# Substitutions in a minibinder against a deazaflavin-dependent oxidoreductase

The starting design was an 81-residue minibinder set against a deazaflavin-dependent oxidoreductase of the nitroreductase family, from Pseudomonadota. Nothing was assayed: every structure and every effect on binding is a model's prediction.

Target sequence: MIFLLRSPLHGLWSDSLMLITFKGRKSGKNFTTPVRYIQTDGTVRCFTGSENQWWRNLRGGANVVLRIRGKDRPYKAVAIDTNPEEVKKWLAYYLELFPQDAAYHDIKLNKDKAPLEGDLERASHEAIAVVADLPGGSHGDDD

Starting binder sequence: MTEEELDELVIEAMEELMLDNPTDPDPNITTLTYDGSSGTFTFTSPSGKELTIKVDDDDPEDTLIFVLIRMFEFLFDLDED

Structure prediction before any mutation:
């Protein structure tokens, strides 16, 4: 038991998870939740089900703190609940990296570990993508 | 929550998932039970709200991550924010 608690598997496990800290819309309290994430070109993305409540605190955008690999950094995050084509694109990419998370979205995989298209299409309407960028870090490429 | 606090909760969830748990109601805390015959985890709040998660894969690490994420979603939903 003690040796399991110090396992290298524990370290690998935490590398795919982040903590997101946000203010509650009603109470103003800080809340923290773990999520699995992807990061491309500095942009951090994670997904949740539309039936959950926490993402509603990010509707319209919010300042958040992301704890990634032991570092806390401020981000601007927004929940995307109205663009299923964008959700579908990034959810498909996410499931290439983490096919084991297909079950969270009730998505079946074919024999090649790719999402069945009908399930992915449905899930793109039920999932919420949370997209976070560093403040002011991604501007300036529109010249 | 800190990364160390998350890691500790993940470790506790792994220990719980690797062992059979008898049902032991404690009315003052959220409880986790596992029924090996149905392959289900049940979280029960102090108010009696429940989350049931069915697991049927052979990968205990993915099961623990999945359960952990769902548990924190459930705990947040108990808060009225």
């Amino acid at each position: 038991m003690i040796f399991l608690l110090r396992s290298p598997l524990h370290g690998l496990w935490s590398d795919s998870l982040m903590l997101i800290t946000f203010k509650g819309r009603k109470s103003g309290k800080n809340f923290t939740t773990p999520v699995r994430y992807i990061q491309t070109d500095g942009t951090v993305r994670c997904f949740t089900g539309s039936e959950n409540q926490w993402w509603r605190n990010l509707r319209g955008g919010a300042n958040v703190v992301l704890r990634i690999r032991g570092k806390d950094r401020p981000y601007k995050a927004v929940a995307i609940d109205t663009n299923p084509e964008e959700v579908k694109k990034w959810l498909a990419y996410y499931l290439e990296l983490f096919p084991q998370d297909a079950a969270y979205h009730d998505i079946k995989l074919n024999k090649d570990k790719a999402p069945l298209e009908g399930d992915l299409e449905r899930a793109s309407h039920e999932a919420i993508a949370v997209v976070a960028d560093l403040p002011g870090g991604s501007h300036g490429d529109d010249d | 929550m800190t990364e160390e606090e998350l890691d500790e909760l993940v470790i506790e969830a792994m220990e719980e998932l690797m062992l059979d748990n008898p049902t032991d109601p404690d009315p003052n805390i959220t409880t986790l039970t596992y029924d090996g015959s149905s392959g289900t985890f049940t979280f029960t709040s102090p108010s009696g709200k429940e989350l049931t998660i069915k697991v049927d894969d052979d990968d205990p690490e993915d099961t623990l991550i999945f359960v952990l994420i769902r548990m924190f979603e459930f705990l947040f939903d108990l808060d009225e924010d």

The binder sat mainly on its second helix, which ran from target W13 and L17, past P34 and Y104, to an aromatic patch of F22, F31 and W54. Its acidic tail lay along the target's G24–S27 segment. Each design was compared with the baseline, the best design up to that point, and substitutions always refer to the binder.

## Helix 2 and its flanking loops

Given E61→D, the model expected greatly diminished binding. E61, early in helix 2, had rested against target W13, and with aspartate there the binder could not be placed reliably. Aspartate keeps the charge but is shorter and less suited to a helix, either of which may have mattered.

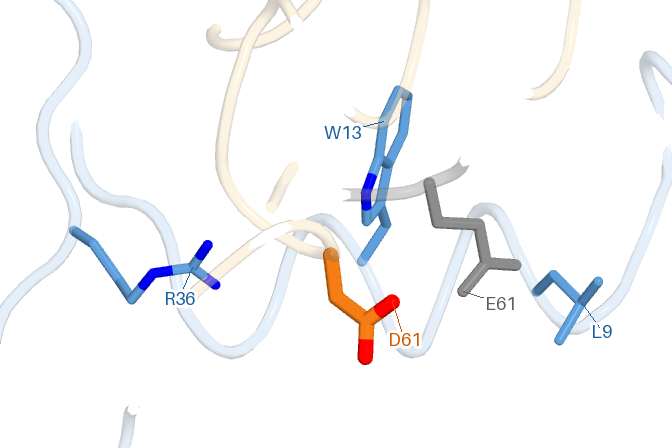
E61→D overlaid on the earlier pose near target L9, W13 and R36, with the old side chain gray, the new one orange and target residues blue. In every panel, a dashed line is a polar contact in that particular model; only those that persist from model to model count as bonds in the text.

The binder bearing D57→H/E80→D was predicted to engage the target more tightly, and it became the baseline. In the loop before helix 2, H57 met target Q100, where aspartate had made no lasting contact. In the tail, D80 kept the backbone hydrogen bond to target K26, while binder E15 left target M1. The histidine contact is a plausible source of the gain, though neither substitution was tested alone.

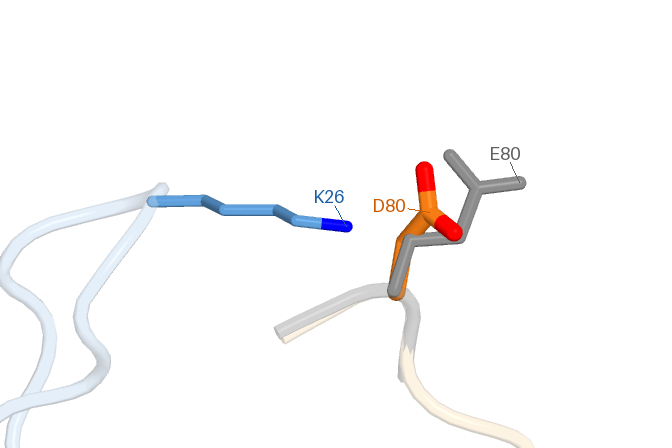
E80→D beside target K26.

Our calculations indicated that F76→S strongly disfavored complex formation. Late in helix 2, F76 had nestled among target F22, F31, Q53 and W54, and the serine design found no convincing placement. A small polar side chain probably left this largely aromatic patch unfilled.

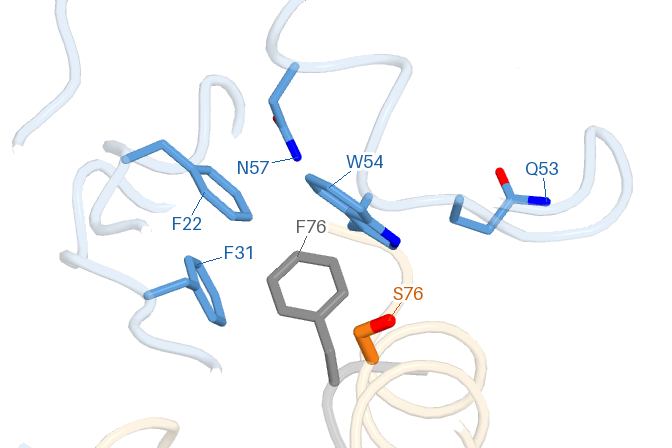
F76→S among target F22, F31, Q53, W54 and N57.

With D20→I/R70→K/F76→I, predicted affinity rose sharply, and this design became the baseline. In a shifted pose, I76 retained target F22, F31 and W54 and exchanged Q53 for T33, so a ring was not required there. On helix 1, where D20 had made no steady contact, I20 lay against target L19, T32 and P34 and formed a backbone hydrogen bond to R6. K70, on helix 2, leaned on target Y104 as arginine had. The added nonpolar surface at position 20 may have helped, but the credit cannot be divided.

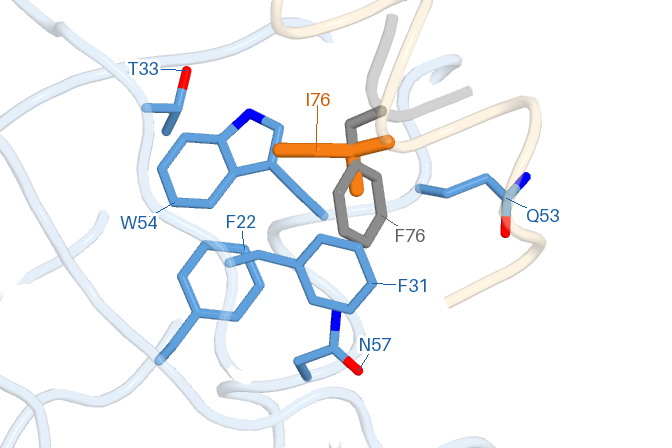
F76→I among target F22, F31, T33, Q53, W54 and N57.

## Along both helices

Given E12→D/E16→K/D77→E, the model expected much weaker binding. On helix 1, D12 lost a faint contact with target I2, and K16 met target L12 instead of grazing I2 and L4. On helix 2, E77 still touched target Q53 but no longer hydrogen-bonded to its backbone. The pose moved, and binder I20, I65 and D80 also gave up contacts, leaving the cause unresolved.

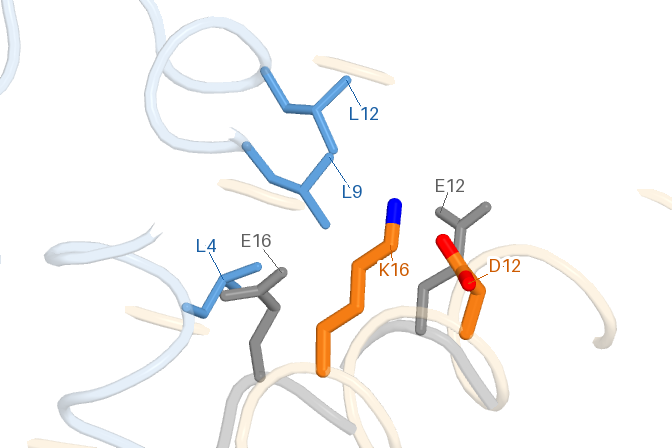
E16→K and E12→D near target L4, L9 and L12, with the old binder overlaid on the new pose.

The binder bearing I65→T/E73→P was predicted to hold the target less tightly than the baseline. Both positions lie in helix 2. T65 hydrogen-bonded to target W13 and stayed on L17, but lost isoleucine's contact with R36. E73 had hydrogen-bonded to target N52 and Y104, whereas proline only brushed T33, N52 and W54. Proline has no polar side chain and tends to disrupt helices, making it the likelier culprit.

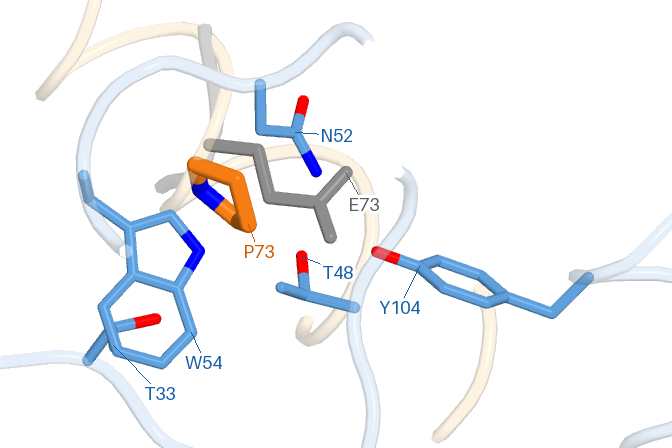
E73→P near target T33, T48, N52, W54 and Y104.

Our calculations found E16→A/K70→R roughly neutral toward complex formation, so the baseline stayed. Alanine gave up only glancing contacts with target I2 and L4, and arginine rested on target Y104 just as lysine had. Either long, basic side chain seemed acceptable against that ring.

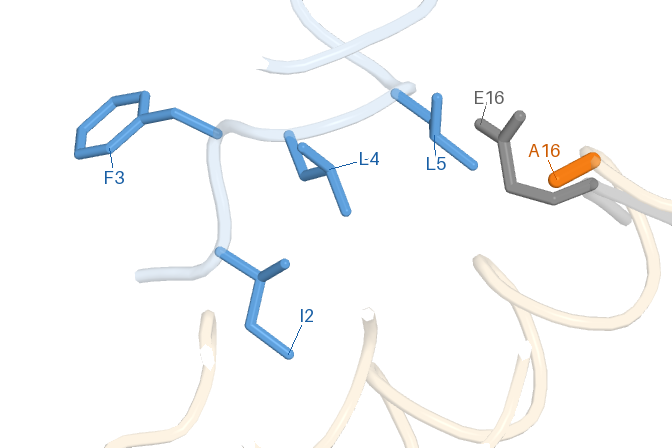
E16→A near target I2, F3, L4 and L5.

With F66→W/F72→N, both in helix 2, predicted affinity fell steeply. W66 kept target Y104 and added A103. N72 remained on target T33 and P34, adding hydrogen bonds to T33 and the T32 backbone. Elsewhere, binder E61 left target W13 and I76 left W54. The new hydrogen bonds may have been poor payment for a lost phenyl ring, although the bulkier tryptophan could also be responsible.

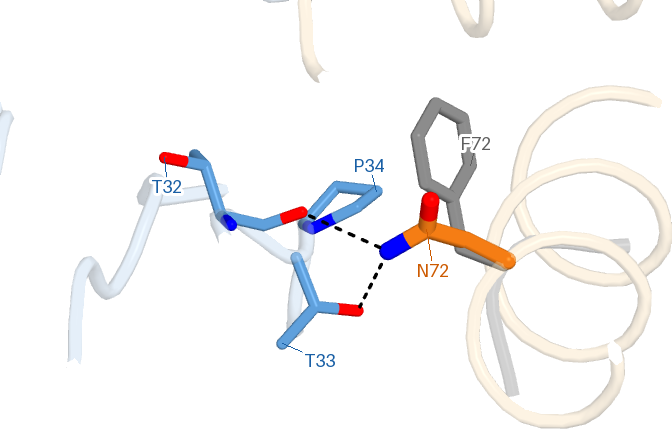
F72→N beside target T32, T33 and P34.

## The helix 1 side

Given N21→D, the model expected greatly diminished binding. N21, in the loop after helix 1, had only grazed target T32, and aspartate made no lasting contact. The pose shifted, however, and neighboring I20 came away from target L19, T32 and P34. The added charge may have acted indirectly, by unsettling that neighbor.

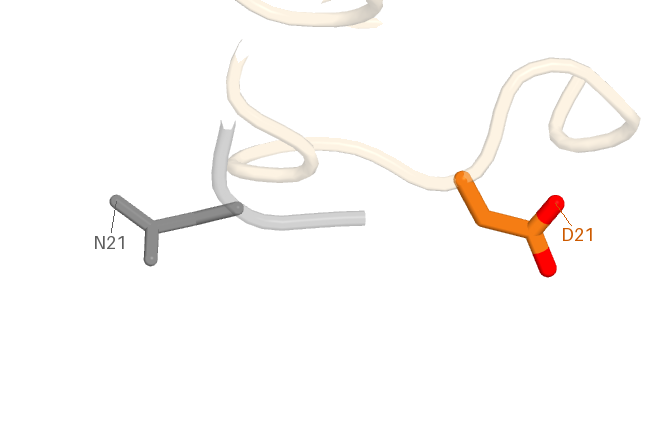
N21→D, with the old binder overlaid on the new pose and no target residue near enough to draw.

The binder bearing E16→W/D77→E was predicted to engage the target about as tightly as the baseline, which was kept. W16 reached target W13, while E77 again touched target Q53 without the backbone hydrogen bond. A gain and a loss may have cancelled, or both may have been minor. Either way, D77→E alone seemed an unlikely explanation for the earlier steep drop.

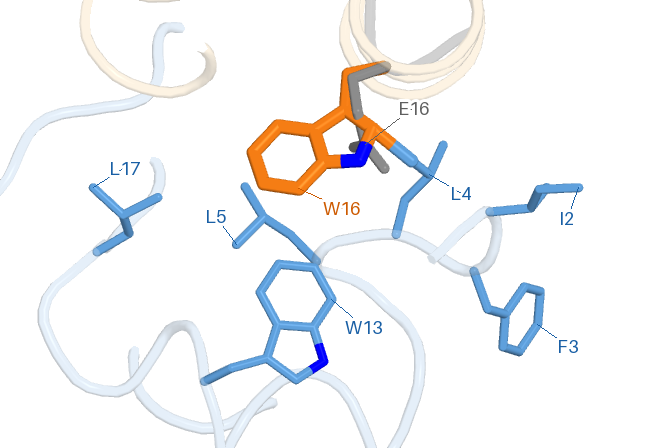
E16→W near target I2, F3, L4, L5, W13 and L17.

## The core of helix 2 and the interface margins

Our calculations indicated that L68→K/K70→Q strongly disfavored the complex. L68 had lightly touched target P34 and K70 had lain on target Y104, but the new design had no dependable pose. A charge on the helix's nonpolar face may have been costly, though the loss of lysine at position 70 cannot be excluded.

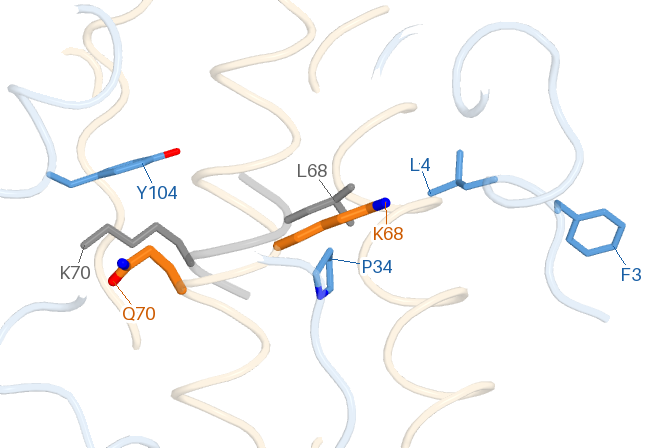
L68→K and K70→Q near target F3, L4, P34 and Y104.

With I65→T alone, predicted affinity rose, and the design became the baseline. Isoleucine had contacted target W13, L17 and R36. Threonine, similarly branched but carrying a hydroxyl, stayed on L17 and hydrogen-bonded to W13, which plausibly explains the gain. This result also pointed to E73→P as the liability in the earlier pairing.

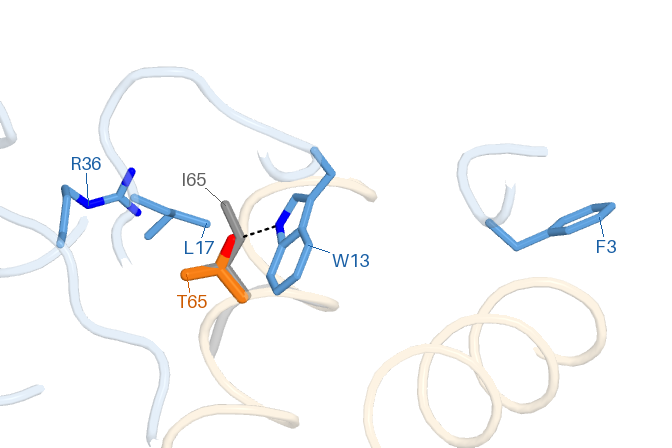
I65→T among target F3, W13, L17 and R36.

Given N21→D/E61→K/E73→P, the model expected far poorer binding. It could not settle on a pose. In the baseline, N21 had no steady contact, E61 skimmed target W13 and S14, and E73 hydrogen-bonded to target N52 and Y104. Since two of these substitutions were already suspect, little could be learned about the charge reversal at position 61.

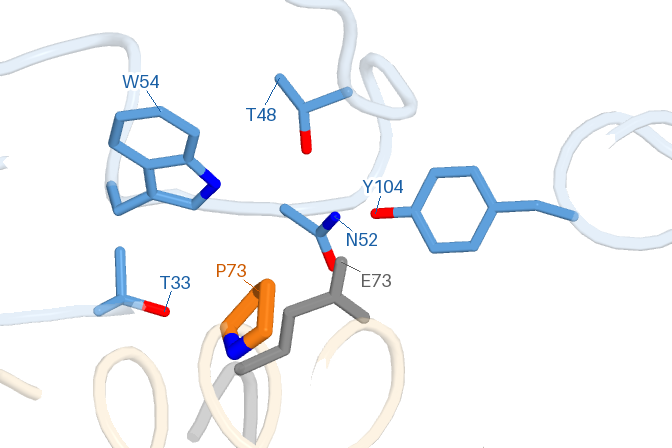
E73→P near target T33, T48, N52, W54 and Y104.

The binder bearing D79→A/D81→N was predicted to engage the target less tightly. At the end of helix 2, A79 stayed on target F31 but could not keep the salt bridge to K29. Terminal D81 had lain along target G24, K26, S27 and F31, hydrogen-bonding to R25, S27 and N57, whereas asparagine merely brushed K26. Binder D80 also lost its salt bridge to target K26. This basic stretch of the target appeared to prefer an acidic partner.

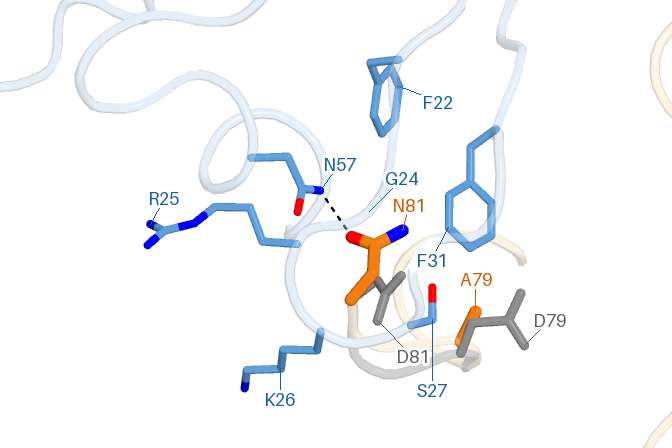
D81→N and D79→A near target F22, G24, R25, K26, S27, F31 and N57.

Our calculations indicated that L19→A/L64→H strongly disfavored complex formation. Binder L19, on helix 1, had rested on target R6, and L64, on helix 2, on target W13. Neither replacement held a contact. As the pose moved, binder E16 lost target R6 and W13, and T65 lost its hydrogen bond to W13. One or both leucines probably supplied nonpolar bulk that held this end in place.

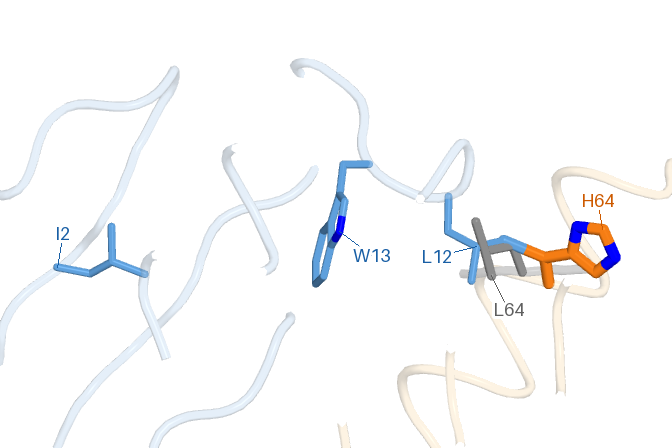
L64→H near target I2, L12 and W13.

## Helix 1 and the following loop

When N21→D was made alone on the T65 baseline, predicted affinity again fell steeply. Neither residue contacted the target steadily, so direct contacts do not explain the result. Once more the pose shifted and binder I20 left target L19 and T32, consistent with an indirect role for this loop.

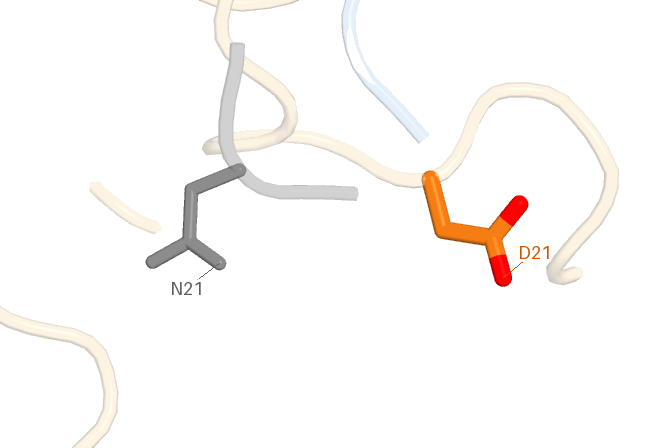
N21→D, with the old binder overlaid on the new pose and no target residue within drawing range.

Given D24→L, the model expected greatly diminished binding. This loop position gained a contact with target F31 where aspartate had none, but the binder moved. Its E16 lost target R6 and W13, and its I20 lost target L19. The new contact may have come at the expense of helix 1's seating.

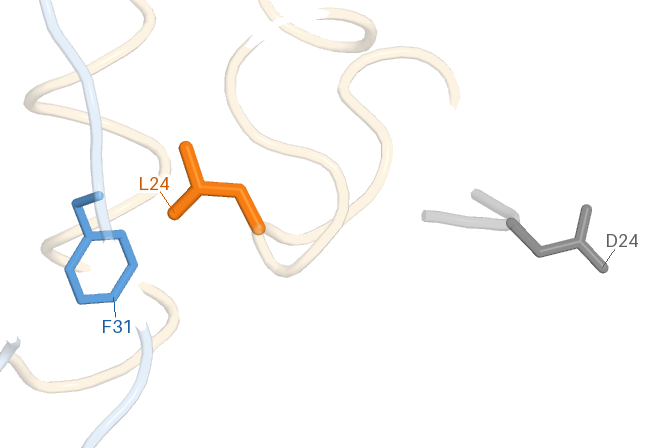
D24→L beside target F31, with the old binder overlaid on the new pose.

The binder bearing E16→M/I20→R/E61→F was predicted to engage the target much less tightly. M16 kept target W13 but could not form glutamate's salt bridge with R6. R20 touched target T32 and hydrogen-bonded to its backbone, but left target L19. F61 lost even the light contacts with target W13 and S14. The lost charge pair and nonpolar contact are both plausible causes, and no substitution was isolated.

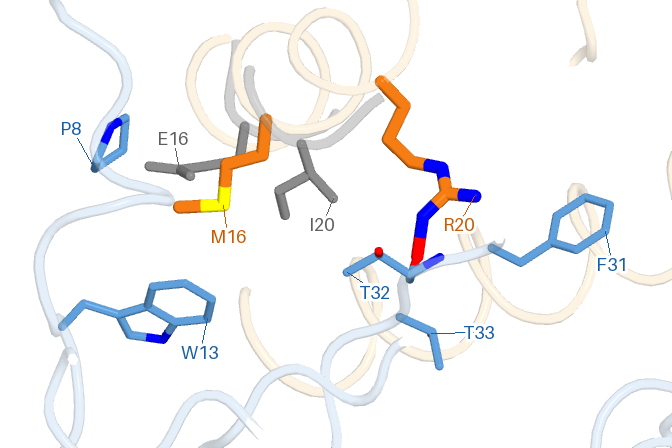
I20→R and E16→M near target P8, W13, F31, T32 and T33, with the old binder overlaid on the new pose.

## The assembled interface

The best design carried D20→I/D57→H/I65→T/R70→K/F76→I/E80→D. It was predicted to bind far better than the starting design, with a confidently modelled interface.

Final binder sequence: MTEEELDELVIEAMEELMLINPTDPDPNITTLTYDGSSGTFTFTSPSGKELTIKVDHDDPEDTLTFVLIKMFEFLIDLDDD

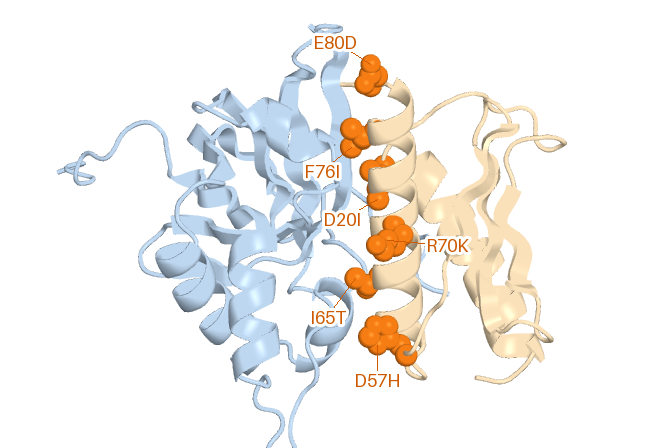
The final complex, with the target pale blue, the binder pale orange and side chains that differ from the start as orange spheres.

The predictions favor a mostly nonpolar face on helix 2. Binder position 76 suits a sizeable hydrophobic residue, such as isoleucine, against target F22, F31 and W54. The best design also kept F72 on target T33 and P34, F66 on target Y104, and L64 and L68 on target W13. Lysine or arginine appears to serve at position 70.

Polar groups are favored where they have partners: T65 with target W13, E73 with target N52 and Y104, and an acidic D79–D81 tail along target R25–K29. On helix 1, binder I20 against target L19 and T32 accompanied the largest predicted gain, and E16 paired with target R6 in the final pose.

The predictions argue against serine at 76, proline at 73, aspartate at 61 or 21, leucine at 24, and neutralizing the tail. They also caution against judging a substitution by its own contacts, since a residue that touched nothing could still disturb the pose.